Ranked variants of an antibody Fv against a Corynebacterium HNH domain-containing protein

The starting design is an antibody Fv that sits mainly over one loop of its target, an HNH domain-containing protein from Corynebacterium. All structures and binding effects described here are computed predictions, not experimental measurements.

Target sequence: MGRRKKMPVEVARVVGDRAAGRCEAMVFPVCTGGAEQLHHRKYRSRGGEHTVTNLVFICKACHDWAHAHPKESAEIGLSVHTWQEPGEVPVAYRGRPAVLDDAGGVTYSIMEG

Starting design: VH: QITLKESGPTLVKPTQTLTLTCTFSGFSLSTINEIVSWIRQPPGKALEWLASIYFNGRTYNNPSLKSRLTVTKDTSKNQVVLTMTNMDPVDTATYYCARMAMDNDTYEITAVWGQGTLVTVSS VL: DIQMTQSPSSLSTSVGDRVTITCRASQGINKNVAWYQQKPGKAPKLLIYAASNLASGVASRFSGSGSGTDFTFTISSLQPEDVATYFCQQHFNQHLTFGQGTKLEIK

In silico complex, binder last:
């Protein structure tokens, strides 16, 4: 049994600062508001790493929802497929499609009118 | 400031398709923490959720009615459209559209409903 | 599908009385319950969300509590304008199931 790679302190800090104490998913109507759990968009079991683009800091309700709804989670980017790179897959970031970068930046997509 | 209004036929015959339009103002359905929902209420009976639509086009339909329901949006017209096939007299109800949302800053939930429109299904 | 069962179905009481309405979910729904007031001939109005949070502009005599499967809605001192039907609704998922309603009347 090999050792699992631990969460880098600097990655957790950047994600924490980006979230600023508030749920980064905001899955409506489920969200309860607080940043409570670090969620890997690409699961560790599928090659997901401890990176700023692969992690979102979300409330327990949104985290449970994401696991219970794998298809919908993939559609809004809360989960990503094994062949995808998290930094290239948009996520519904607090209700808006966005791409995350390794510096803690969030770039929003233009919404269709 | 926020308003929603249901429009469409008030009388349909059994087996016909009902099309209702929700026209809205004061919001743009611009995030997935905003939805427009269709809810109906038969006279003197409980509220029944029918379907909801998000800005990205994702919909959720009541599973007991799912094959009969289609919800679409036209953002340029500020409209959400419900289509319900194979109408039956038991579908006679007041039909509402409602906007429900969570505030990005306070996480407060708000709900604003249209006035409703009575749809009677009879021959 | 999550079912919401409301009790009682109707209630007749006096101005100034404390009113209690209950709602039971068919599974655990955390605190994800909302309460609506519907006056005759009107659309529903949101009073409470997330079990206990008052919606903006709602009078403080309205309150809610509970978690898991059992939820309670309370009017601390009934007023004449509170004659309405009250509904619970789960918001634990996107299938926004309502309770069957409680019709509240004044004796």
């Amino acid at each position: 049994m090999g050792r699992r790679k631990k969460m880098p302190v600097e990655v957790a800090r950047v994600v924490g600062d980006r979230a600023a104490g508030r749920c980064e998913a905001m899955v409506f109507p489920v969200c309860t508001g607080g940043a409570e759990q670090l969620h890997h968009r690409k699961y560790r079991s599928r090659g997901g790493e401890h990176t700023v683009t692969n992690l979102v800091f979300i409330c327990k309700a949104c985290h449970d929802w994401a696991h219970a709804h794998p298809k919908e989670s993939a559609e809004i980017g809360l989960s990503v497929h094994t062949w995808q790179e998290p930094g290239e897959v948009p996520v519904a970031y607090r209700g808006r499609p966005a791409v995350l970068d390794d510096a803690g930046g969030v770039t929003y997509s233009i919404m269709e009118g | 400031q926020i308003t929603l209004k249901e429009s469409g036929p008030t009388l349909v015959k059994p087996t016909q398709t009902l099309t209702l339009t929700c026209t809205f103002s004061g919001f743009s359905l611009s995030t997935i923490n905003e939805i427009v929902s269709w809810i109906r209420q038969p006279p003197g009976k409980a509220l029944e959720w029918l379907a909801s639509i998000y800005f990205n086009g994702r919909t959720y339909n009541n599973p007991s009615l799912k094959s009969r329901l289609t919800v679409t949006k036209d953002t340029s017209k500020n409209q959400v459209v419900l289509t319900m096939t194979n109408m039956d007299p038991v579908d006679t109800a007041t039909y509402y559209c409602a906007r429900m949302a969570m505030d990005n800053d306070t996480y407060e939930i708000t709900a604003v409903w249209g006035q409703g429109t009575l749809v009677t299904v009879s021959s | 599908d999550i079912q919401m069962t409301q009790s009682p179905s109707s209630l007749s009481t006096s101005v100034g009385d404390r009113v209690t309405i209950t709602c039971r979910a068919s599974q655990g729904i955390n605190k994800n319950v909302a309460w609506y007031q519907q006056k005759p001939g009107k659309a529903p109005k949101l009073l409470i969300y997330a079990a206990s949070n008052l919606a903006s502009g709602v009078a403080s005599r309205f309150s809610g509590s509970g978690s898991g499967t059992d939820f309670t809605f309370t009017i601390s001192s009934l007023q004449p304008e509170d004659v309405a039907t009250y509904f619970c609704q789960q918001h634990f998922n996107q299938h926004l199931t309502f309770g069957q309603g409680t019709k509240l009347e004044i004796k």

Binder residues are marked HC (heavy chain) or LC (light chain) and numbered sequentially along each chain, not by an antibody scheme. The Fv surrounds the target loop from Arg22 to Gly33. HC Ile35, Met100, Met102 and Ile109 gather around target Phe28, while HC Tyr107 lies against target Arg22, Met26, Cys31 and Gly33. LC His91, Gln94 and Leu96 enclose target Pro29. Beyond the loop, HC Arg58 forms salt bridges with Glu72 and Glu75 on a target helix.

1. HC I35D, in CDR-H1, is predicted to weaken binding greatly relative to the starting design. The isoleucine rests against target Phe28, whereas the aspartate candidate cannot be placed reliably on the target. A likely reason is the cost of burying a negative charge among nonpolar side chains. The starting design remains the running best.

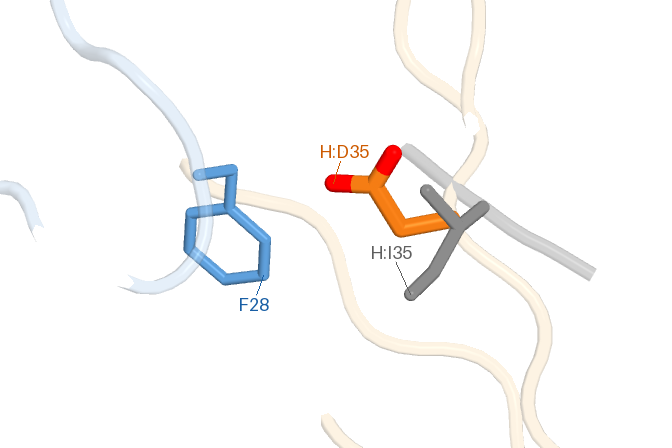
HC I35D beside target Phe28, with the old side chain in gray, the new one in orange and the target residue in blue. Only one of the repeated predictions is pictured each time, with dashes for its possible hydrogen bonds; the text follows the consensus of the predictions, so the two can differ.

2. HC A101I, in CDR-H3, is predicted to be damaging and is not kept. The alanine only grazes target Phe28, and the isoleucine candidate yields no dependable model of the complex. Since the flanking HC Met100 and Met102 both contact that ring, a bulky, branched residue between them may disturb their arrangement.

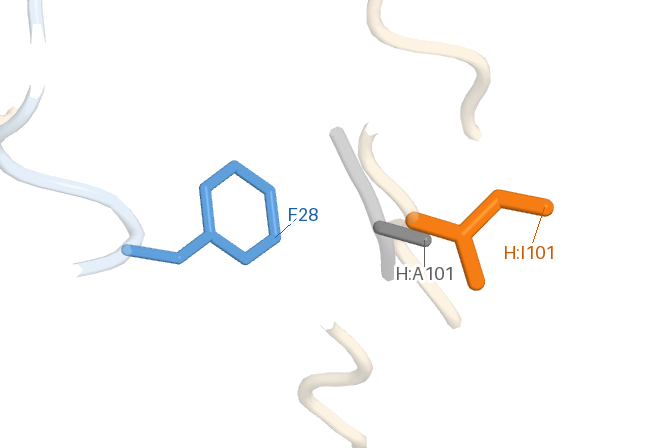
HC A101I, shown with target Phe28.

3. The candidate carrying HC S30G, in CDR-H1, is predicted to bind more weakly, so the serine stays. It has only marginal contact with target Met111, and the position of the glycine candidate is uncertain. The contacts do not explain the loss, although glycine may make the CDR more flexible.

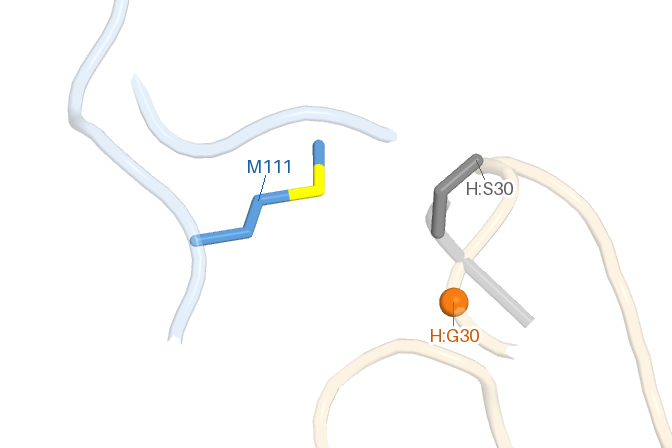
HC S30G near target Met111, with the candidate superimposed on the pose of the earlier design.

4. HC N104P, in CDR-H3, is predicted to strengthen binding and enters the running best. The asparagine brushes target Arg22, Met26 and Arg94, and the proline brushes only Met26. Elsewhere, LC Ala50 comes to rest against target Thr32. Because proline adds no contact itself, the benefit may come from its ring holding the CDR backbone in a suitable shape.

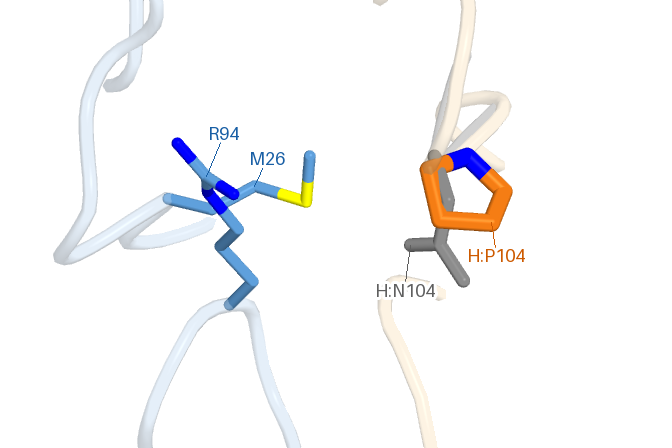
HC N104P, shown with target Met26 and Arg94.

5. With LC F92Y, in CDR-L3, the Fv is predicted to bind much more tightly, and this candidate becomes the running best. The phenylalanine skims target Val30, Asp64 and Trp65. Tyrosine settles against Asp64, a helix residue, and forms a hydrogen bond to it, while LC Asn30 loses its own bond to that aspartate. The added hydroxyl plausibly anchors a loosely placed ring to the acidic side chain.

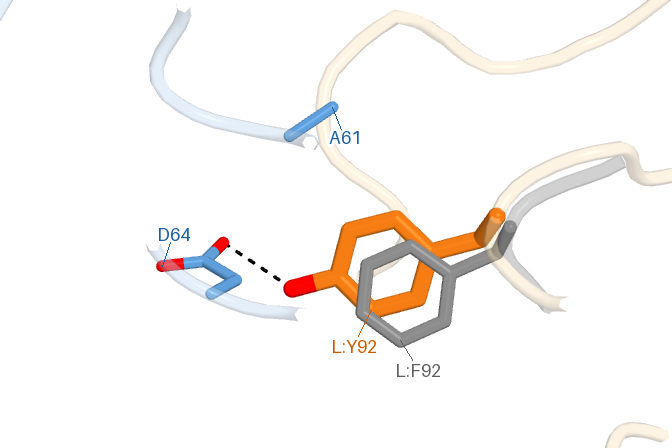
LC F92Y, shown with target Ala61 and Asp64.

6. HC F55W, in CDR-H2, is predicted to be tolerated without benefit and is not carried forward. The phenylalanine has no persistent target contact, and tryptophan just reaches target Gly95. The larger ring appears to find little surface to cover.

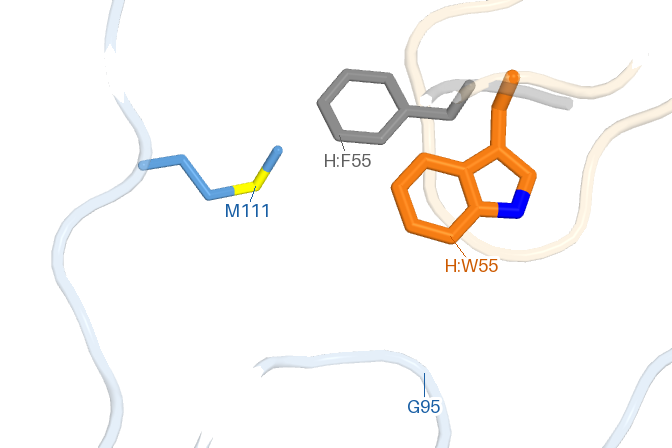
HC F55W, shown with target Gly95 and Met111.

7. HC E34V, in CDR-H1, is predicted to leave binding essentially unchanged, and the running best stands. Neither residue holds a stable contact with the target, which probably explains why removing the charge matters so little.

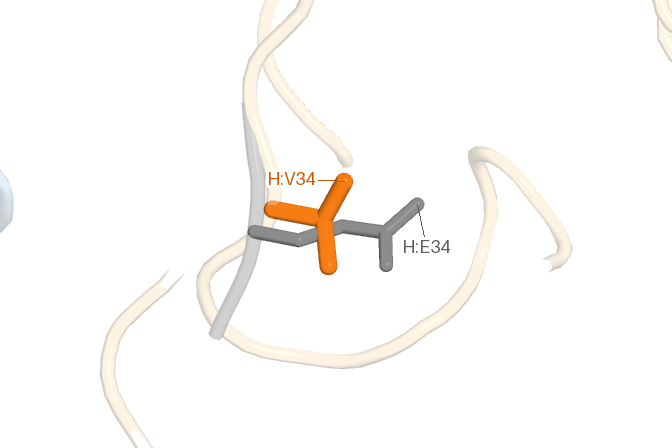
HC E34V, with no target residue near enough to be drawn.

8. HC Y54F, in CDR-H2, is predicted to be neutral, and tyrosine is retained. In the running best, the tyrosine lies against target Phe28 and hydrogen-bonds to its backbone. Phenylalanine preserves the packing but lacks the hydroxyl. The bond seems to add little, perhaps because it only replaces bonds that both partners would make with water.

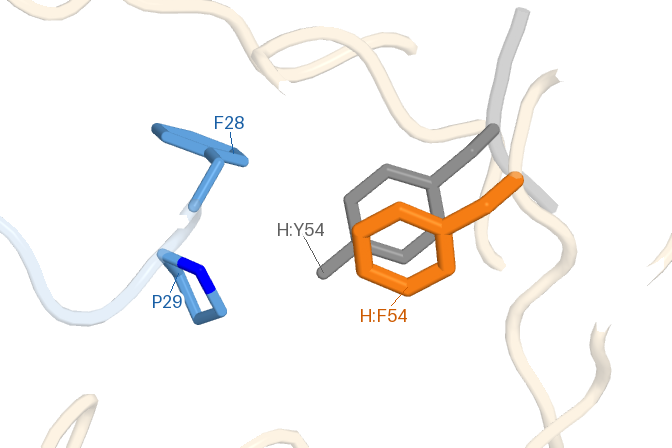
HC Y54F, shown with target Phe28 and Pro29.

9. The HC N33S candidate, altered in CDR-H1, is predicted to bind about as well as the running best and does not replace it. Asparagine sits against target Met26, while the shorter serine makes only glancing contacts with target Met26, Phe28 and Gly95. Close packing from this position therefore appears dispensable.

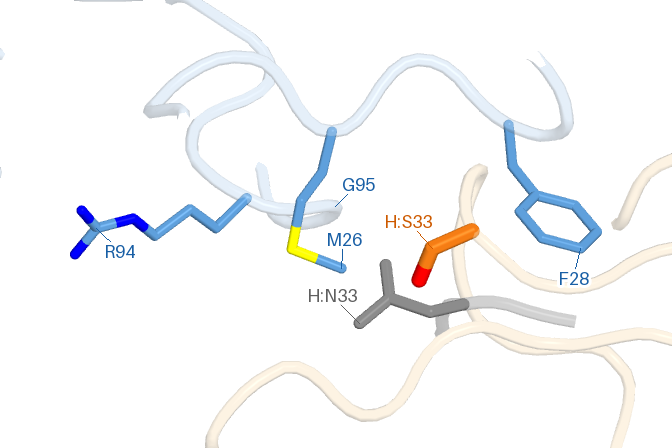
HC N33S, shown with target Met26, Phe28, Arg94 and Gly95.

10. LC Y92N is predicted to weaken binding and is set aside. Asparagine loses both the hydrogen bond and the packing that tyrosine makes with target Asp64, and only brushes target Val30, Ala61 and Trp65. LC Asn32 gains contact with target Val30, but packing is lost between HC Tyr107 and target Cys23, and between LC Ala50 and target Thr32. Together with the phenylalanine result, this suggests that the position needs both the reach of a ring and a polar tip.

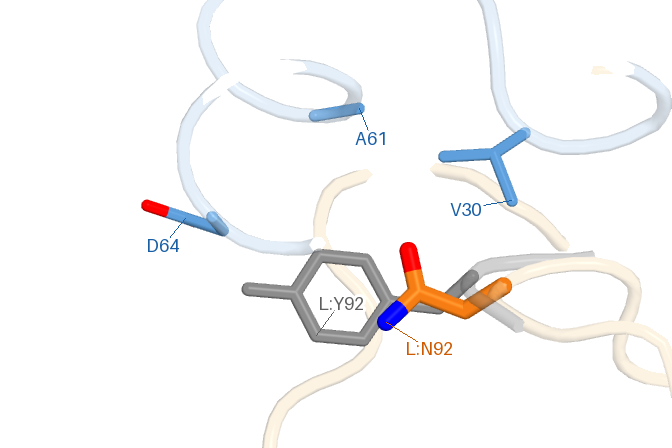
LC Y92N, shown with target Val30, Ala61 and Asp64.

11. LC L96W, in CDR-L3, is predicted to be severely damaging, so leucine remains. Both side chains contact target Pro29, but with tryptophan present, LC Tyr92 no longer packs against target Asp64, and LC Asn30 regains its hydrogen bond there. The bulky indole may crowd the space around the proline and displace the rest of CDR-L3.

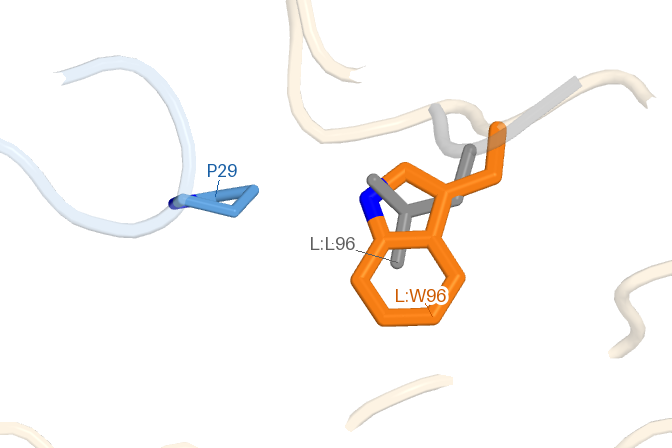
LC L96W, shown with target Pro29.

12. With LC H91N, also in CDR-L3, the Fv is predicted to bind more weakly, and the running best is unchanged. Asparagine preserves the histidine's hydrogen bond to the backbone of target Pro29 but not its packing against that residue. HC Tyr60 also loses its packing against target Glu72. The histidine ring probably supplies a close fit that the bond alone cannot replace.

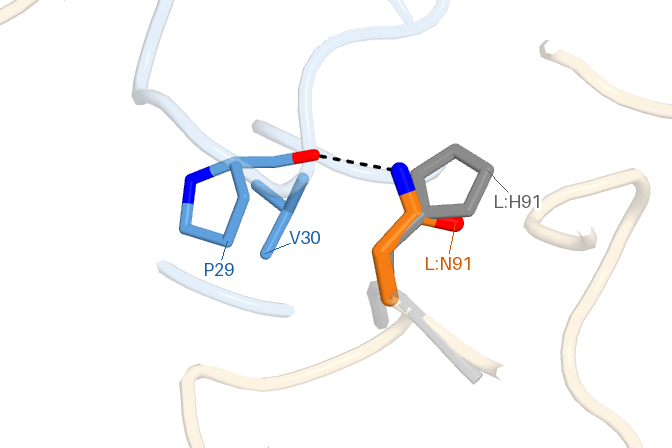
LC H91N, shown with target Pro29 and Val30.

13. HC I35A is predicted to be advantageous and joins the running best. Alanine only lightly touches target Phe28, against which isoleucine packs. HC Asn33 now meets Phe28, and LC Gln94 hydrogen-bonds to its backbone. In exchange, Phe28 loses its bond to HC Tyr54 and its packing with HC Ile109, and LC Ala50 no longer rests on target Thr32. The smaller side chain may let the target loop seat more comfortably, without the charge that aspartate introduces.

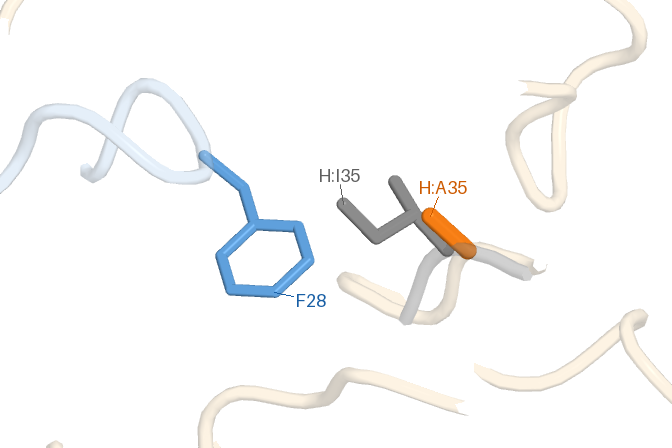
HC I35A, shown with target Phe28.

14. HC E34Y is predicted to make no appreciable difference to binding and is not adopted. Both glutamate and tyrosine graze target Phe28 in this background. HC Asn33 trades its packing against Phe28 for a hydrogen bond to the backbone of target Arg94, while HC Tyr54 meets target Pro29 and HC Phe55 meets target Gly95. These shifts apparently bring no net gain.

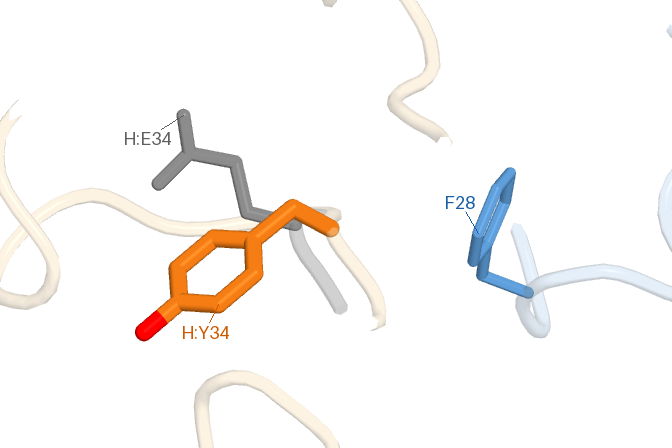
HC E34Y, shown with target Phe28.

15. HC R58S, in CDR-H2, is predicted to be tolerated, though it does not displace the running best. Serine has no lasting target contact, so the salt bridges to target Glu72 and Glu75 disappear. HC Tyr54 gains contact with target Pro29, and LC Gln94 loses its bond to target Phe28. The salt bridges may do little more than repay the cost of stripping water from their charges.

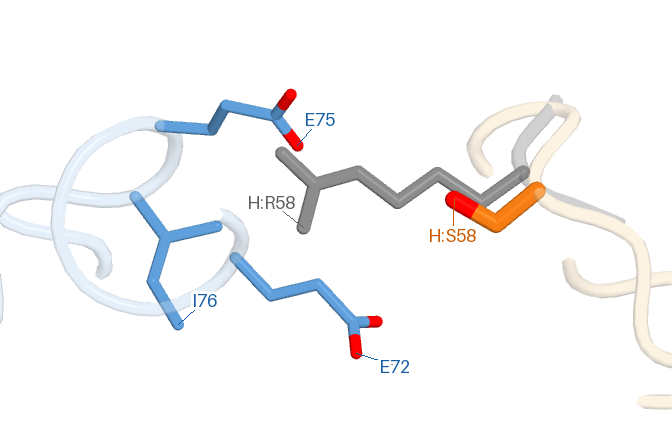
HC R58S, shown with target Glu72, Glu75 and Ile76.

The best design overall is candidate 13, which combines HC N104P, LC F92Y and HC I35A. It is predicted to bind much more tightly than the starting design, and its interface is modelled with confidence.

Final design: VH: QITLKESGPTLVKPTQTLTLTCTFSGFSLSTINEAVSWIRQPPGKALEWLASIYFNGRTYNNPSLKSRLTVTKDTSKNQVVLTMTNMDPVDTATYYCARMAMDPDTYEITAVWGQGTLVTVSS VL: DIQMTQSPSSLSTSVGDRVTITCRASQGINKNVAWYQQKPGKAPKLLIYAASNLASGVASRFSGSGSGTDFTFTISSLQPEDVATYFCQQHYNQHLTFGQGTKLEIK

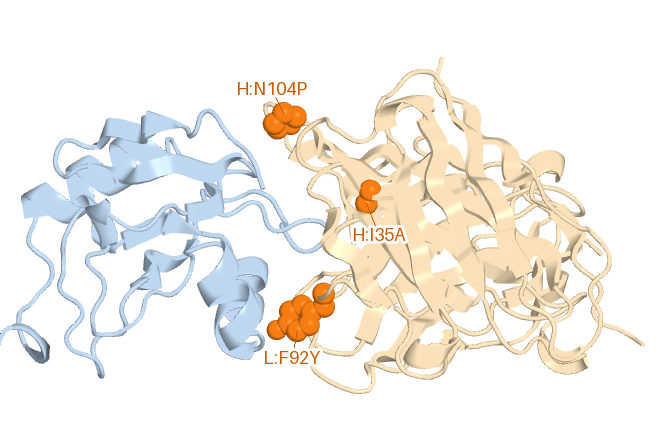
The final complex, with the target in pale blue, the binder in pale orange and the side chains that differ from the start as orange spheres.

The predictions favor a binder that encloses target Phe28 and Pro29 without crowding them. HC Met100, Met102 and Tyr107 cover much of this target loop in both the starting and final models, although no substitution tests them. Among the residues compared, the preferred ones are a small, uncharged alanine at HC 35, a rigid proline at HC 104, a histidine that both packs and hydrogen-bonds at LC 91, a medium-sized leucine at LC 96, and a tyrosine at LC 92 to reach target Asp64. HC 33, 34, 54, 55 and 58 accept the substitutions tried. The predictions disfavor negative charge at HC 35, added bulk at HC 101 or LC 96, glycine at HC 30, and a short amide in place of the ring at LC 91 or LC 92.